Interviewer: The target is a Crp/Fnr family transcriptional regulator from Sphingobacterium. The site spans helices, strands and nearby loops, and the design is a 73-residue minibinder with three helices.

Target sequence: MSFKRYRRGELIFKVGERVDTIALLVEGAVYSDFYDEDGNQRITSFHCPLDSGEIVFNYEDYLQERPSQKSYKAFGDSLLLLLDISAVKVLYDRFPRFYQLELMIMQPNLIHALKNISILQARTAAEKIALLKEHSPKTFQVFPYSYIASFLGIHRNTLNAVLTTL

Starting binder: MSKEEKKARFKKHIKAFEGLEDFLDYIIKKNGLDEFFEEFEEFKEWYEELKEAVKNGDEEIYDYLIRLFEDKR

Predicted starting complex, target first:
């Protein structure tokens, strides 16, 4: 029940669903996306296992009490530990010190988001690629260049050219 | 709510703590968070008490858990 395996492309969380489940990425990889008004896929995040543990959770839509505005999907064979958020609420109510644990888990997510802002603000493709490799090296080992290019907002051919001119 | 409806809801709620136990164990150990060991042991003892109450058919525990999961607003 708590551990679940996913195959490449399988939905973990679907756009339009209630946000009620937290996932811990134990093995594999996850990405999130949505489709814009023109029907184009927009990659919004990559998740690879971290030594500290990689949490996959749509905090924004959960806190705003609205249906998920994005999907989360497995890339490759992935193992997730799924946690019902209602159990977390009961935990905090009965054992309130565990709020401190949540804060410690959220810090890597905040740092990751801040690094993504810096990456997307870089002026050249070469700079974006270098920063992404520095901050998220597993992303280049796991995800196809077309997904990485979509996340960076650059052409796939540009990404290939930069990586192959080493 | 009928006894069978309470029992079905309770089984769902008690099962949700299985994932929470696994999650806490993984995170606390992986990050070396010694300051949470005692709190985690207290959680495990509390969870064992809930499971034992299910085994004994304690309907007051069914109502307690349903309230905890469903009346938190």

How should we read the results?

Designer: Every structure and outcome here is a computed prediction, untested by experiment. Each variant is made from the best design so far and compared with it.

Interviewer: What do the binder substitutions I27V and F40H do?

Designer: The variant ranks lower. In helix 1, V27 keeps target L101 and I105 but, being shorter, loses target L24. Position 40, in helix 2, only grazes target F98 either way. Poorer hydrophobic filling may be responsible, though neither substitution is isolated.

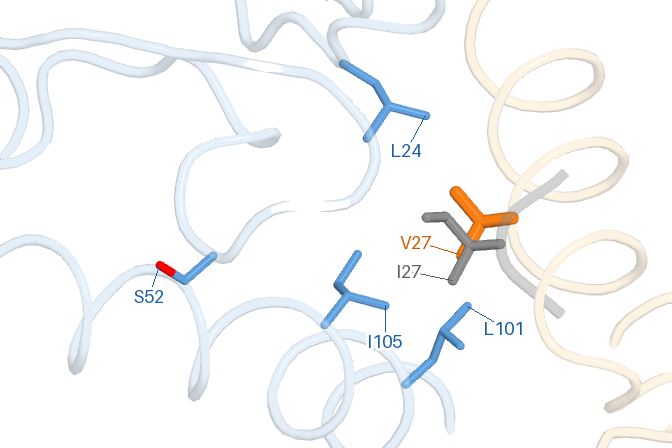
I27V near target L24, L101 and I105, with the old side chain gray, the new one orange and target residues blue. Dashes in these pictures mark polar contacts in a single prediction; the text goes by what most predictions agree on, which may be fewer bonds.

Interviewer: And K15I with E39F?

Designer: That pair is predicted to be strongly deleterious. Position 15, in helix 1, has no lasting target contact. In helix 2, F39 meets target F95, R97 and F98 as the glutamate does, but removing a negative charge beside the arginine may be costly.

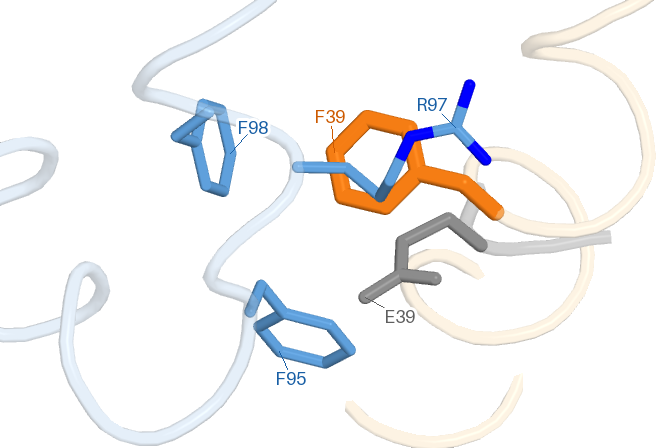
E39F beside target F95, R97 and F98.

Interviewer: What about L20M with E39D?

Designer: This ranks higher, and both are carried forward. In helix 1, M20 adds target V88 to the leucine's contacts with L83, A87 and L91. D39 gives up target F95 but forms a salt bridge with R97. Either gain could explain the result.

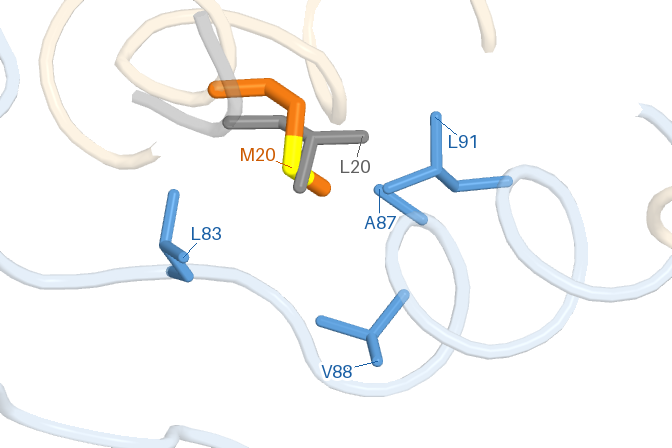
L20M among target L83, A87, V88 and L91.

Interviewer: How do R9L and L68E fare?

Designer: They are computed to be unfavorable. Position 9, in helix 1, stays outside the interface. In helix 3, E68 still meets target V90 but brings a negative charge near target D93, suggesting repulsion.

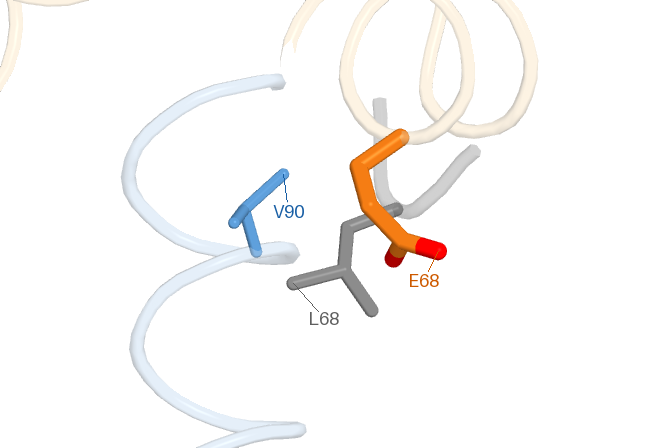
L68E beside target V90.

Interviewer: And L33F with E42D?

Designer: The variant ranks much lower. Loop residue 33 keeps target M104, while position 42, in helix 2, loses a faint contact with target F95. Binder L68 and F69 also lose target V90 and S86, respectively. The local changes hardly explain so large a drop.

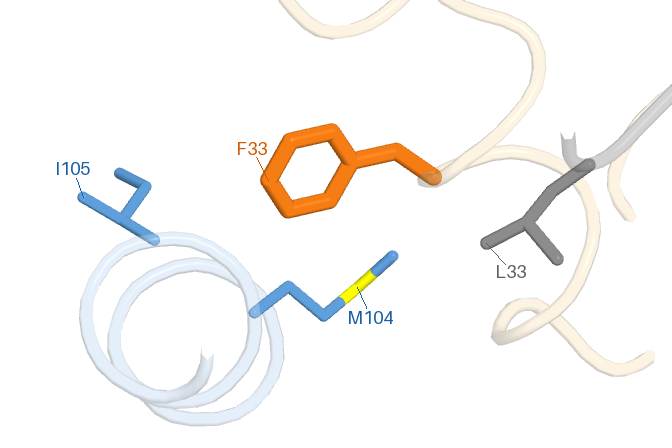
L33F near target M104 and I105, with the old binder overlaid on the new pose.

Interviewer: What happens with G19P and M20V?

Designer: This variant is predicted to bind more tightly and becomes the best design so far. In helix 1, P19 rests against target S2 and L81, which glycine only skims. The smaller V20 retains just target L91, while binder D22 gains hydrogen bonds to target S2. Better seating at this edge may outweigh the lost contacts.

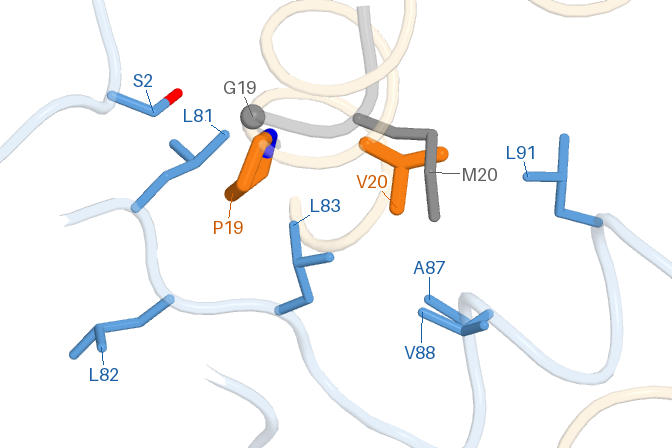
G19P and M20V near target S2, L81, L83 and L91.

Interviewer: How about I61K with L68E?

Designer: It ranks lower. Position 61, in helix 3, has no stable contact either way. E68 leaves target V90 and merely brushes R94. Both variants containing E68 fall behind, which suggests this spot suits a hydrophobic side chain.

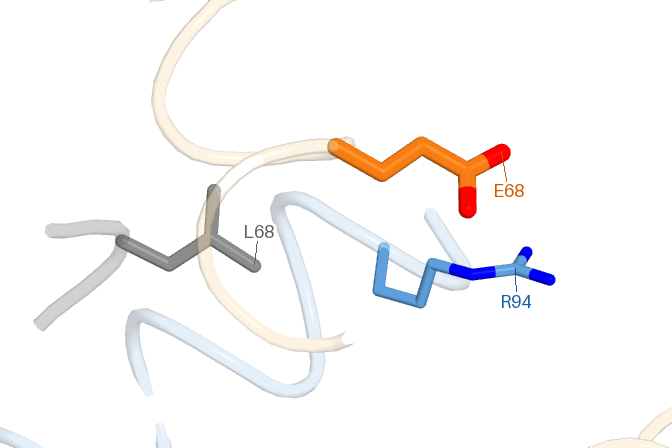
L68E near target R94, with the old binder overlaid on the new pose.

Interviewer: And V20W with D22Q?

Designer: Weaker binding is predicted. W20 reaches beyond target L91 to I22, L83 and V88, and hydrogen bonds to the D84 backbone. Q22, in helix 1, still bonds to target S2 but loses its backbone. That loss, or crowding by tryptophan, may outweigh the added contacts.

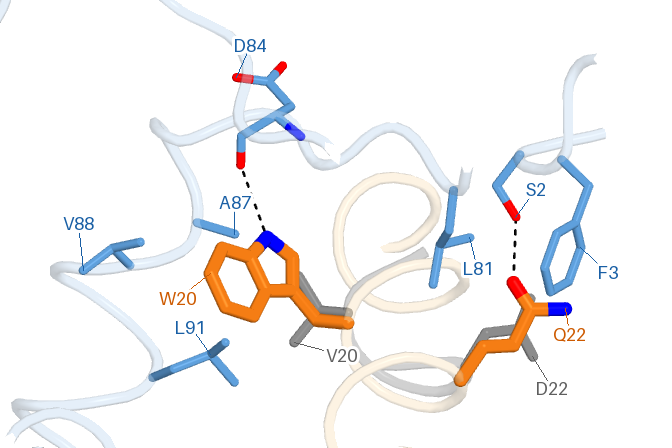
V20W and D22Q near target S2, F3, D84, V88 and L91.

Interviewer: What of F43A with R73F?

Designer: They are computed to be highly unfavorable, and the binder cannot be placed reliably. Beforehand, F43 in helix 2 lies against target L91 and F95, while terminal R73 only skirts target R18 and S86. Losing the ring at 43 seems the likelier cause.

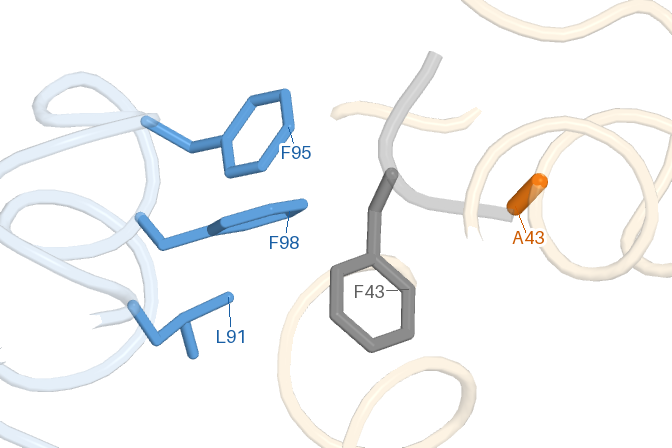
F43A near target L91, F95 and F98, with the variant overlaid on the earlier pose.

Interviewer: And P19Y with I27N?

Designer: This ranks far lower. The binder shifts, and Y19 trades target S2 and L81 for A87. N27 largely gives up the isoleucine's contacts with target L24, L101 and I105, a greasy patch that probably suits an amide poorly.

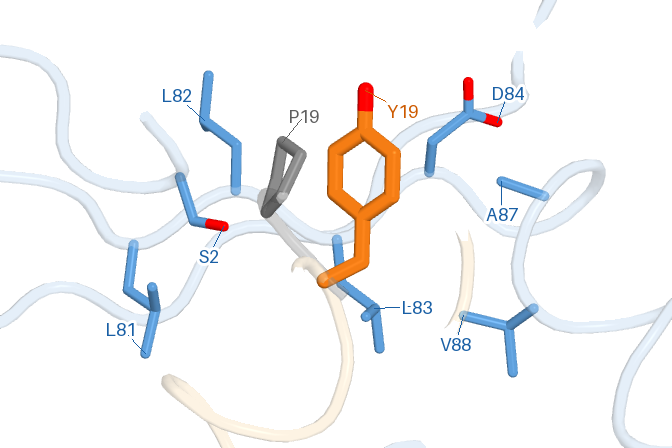
P19Y with target S2, L81 and A87.

Interviewer: What do E42D and K72H do?

Designer: The variant is predicted to bind much more weakly, in a different pose. In helix 3, K72 lies along target K89, V90 and D93, with a backbone hydrogen bond to K89 and a salt bridge to D93. Neither H72 nor D42 holds a steady contact. Both variants containing E42D drop sharply, perhaps because aspartate favors helices less than glutamate.

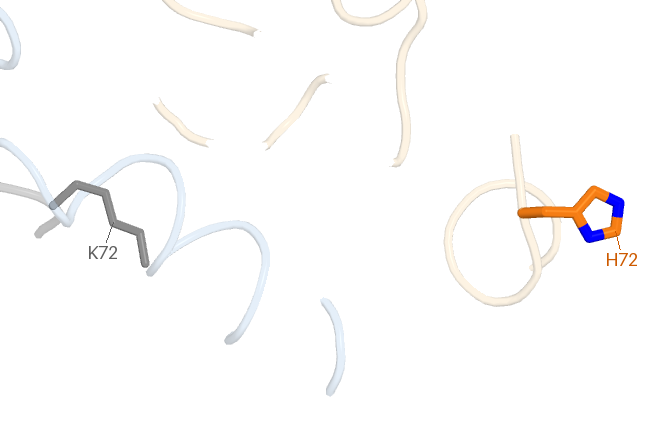
K72H, with the old binder overlaid on the new pose and no target residue near enough to draw.

Interviewer: And D71K with K72H?

Designer: That pair is predicted to be beneficial, and both are kept. In helix 3, D71 has no steady contact, whereas K71 takes over the salt bridge to target D93. H72 stays against target K89, V90 and D93, with a backbone hydrogen bond now to S86. Histidine is therefore acceptable here, possibly because its neighbor supplies the charge.

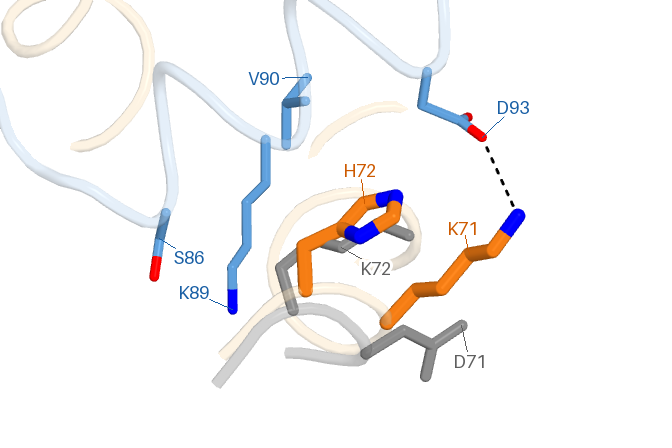
D71K and K72H beside target S86, K89, V90 and D93.

Interviewer: How does P19Y do with F40Y?

Designer: It ranks lower. Y19 keeps target S2 and L81, and position 40 still just grazes target F98. Binder D22 loses target L81 and its bond to the S2 backbone, a possible explanation.

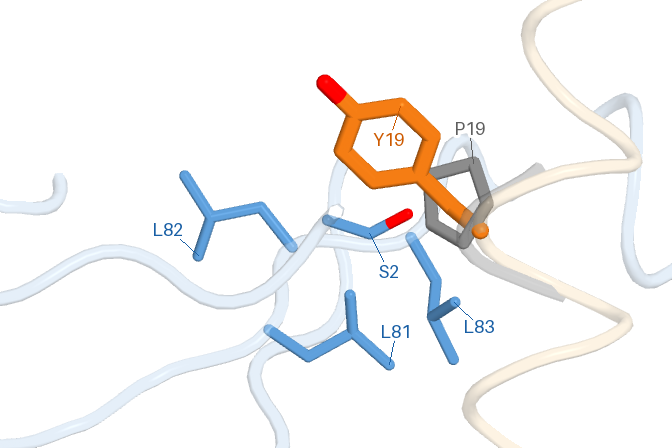
P19Y beside target S2, L81 and L83.

Interviewer: What about F17L with P19K?

Designer: The pair is predicted to be neutral and is not kept. In helix 1, L17 loosens the phenylalanine's contact with target A87 and V90, while K19 keeps target L81 but loses S2. These positions appear to allow some variation.

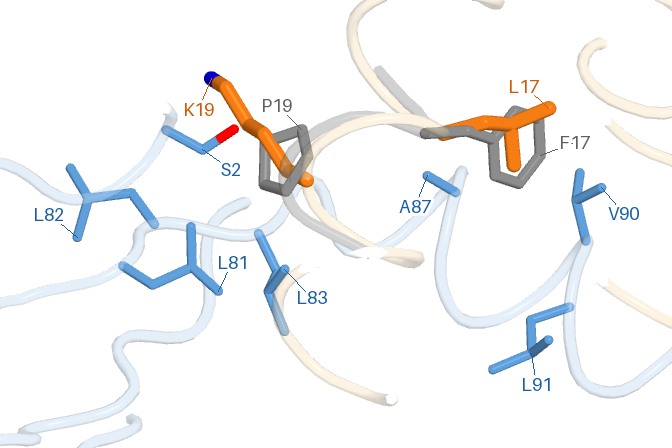
F17L and P19K near target S2, L81, A87 and V90.

Interviewer: And F43Y with F69L?

Designer: Together they are predicted to be strongly deleterious. Y43 retains target L91 and F95, while L69, in helix 3, keeps target S86 and V90 but loses A87. A hydroxyl in hydrophobic surroundings or the missing ring at 69 could be the cost.

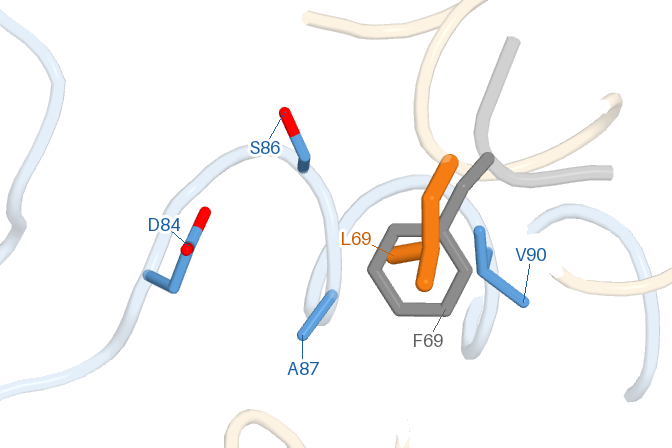
F69L beside target S86, A87 and V90.

Interviewer: How do P19V and F23I fare?

Designer: They are computed to be unfavorable. V19 exchanges target L81 for L83. In helix 1, I23 keeps target L24 and L83 but swaps I105 for L81. The phenylalanine may span this hydrophobic surface better.

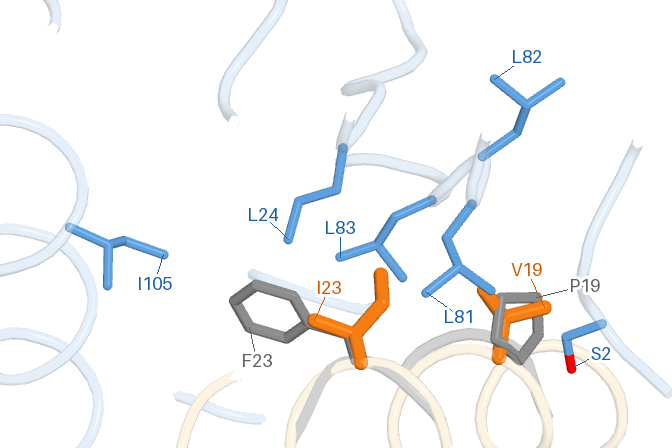
P19V and F23I near target S2, L24, L81, L83 and I105.

Interviewer: And E18D with L33A?

Designer: The variant ranks lower. Position 18, in helix 1, brushes target S2 either way. A33 scarcely reaches target M104, which the leucine sits against, so lost hydrophobic contact is a plausible cause.

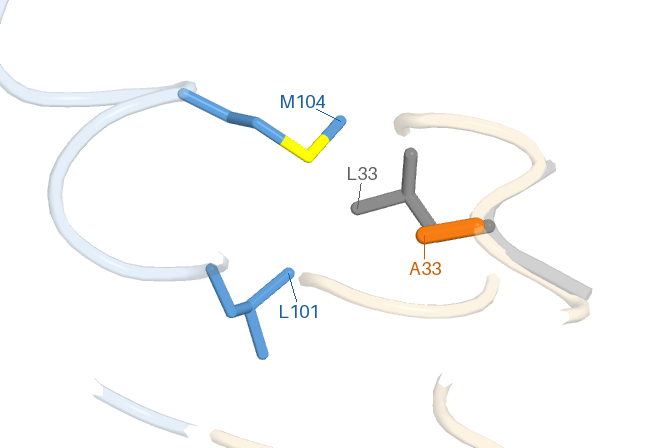
L33A near target L101 and M104.

Interviewer: Which design is best overall?

Designer: The one carrying G19P, L20V, E39D, D71K and K72H. It ranks far higher than the start, and its interface is predicted with confidence.

Final binder: MSKEEKKARFKKHIKAFEPVEDFLDYIIKKNGLDEFFEDFEEFKEWYEELKEAVKNGDEEIYDYLIRLFEKHR

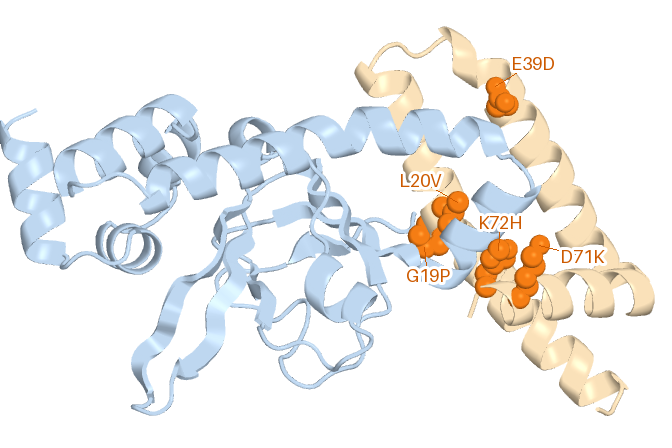
The final complex, with the target pale blue, the binder pale orange and side chains that differ from the start as orange spheres.

Interviewer: What does this target want from a binder?

Designer: The predictions favor a hydrophobic center: binder F23 and I27 against target L24 and I105, V20 and F43 against target L91, F36 against target F98, L33 against target M104, and L68 and F69 against target V90.

At the rim, they favor proline at binder 19 beside target L81, D22 hydrogen bonding to target S2, and complementary charges: binder D39 for target R97, K71 for target D93, and K30 for target E54.

Because substitutions come in pairs, individual preferences remain inferences. Still, the predictions argue against shrinking binder 23, 27, 33, 43 or 69, and against aromatic rings at 19, 20, 33 or 39, glutamate at 68 and aspartate at 42.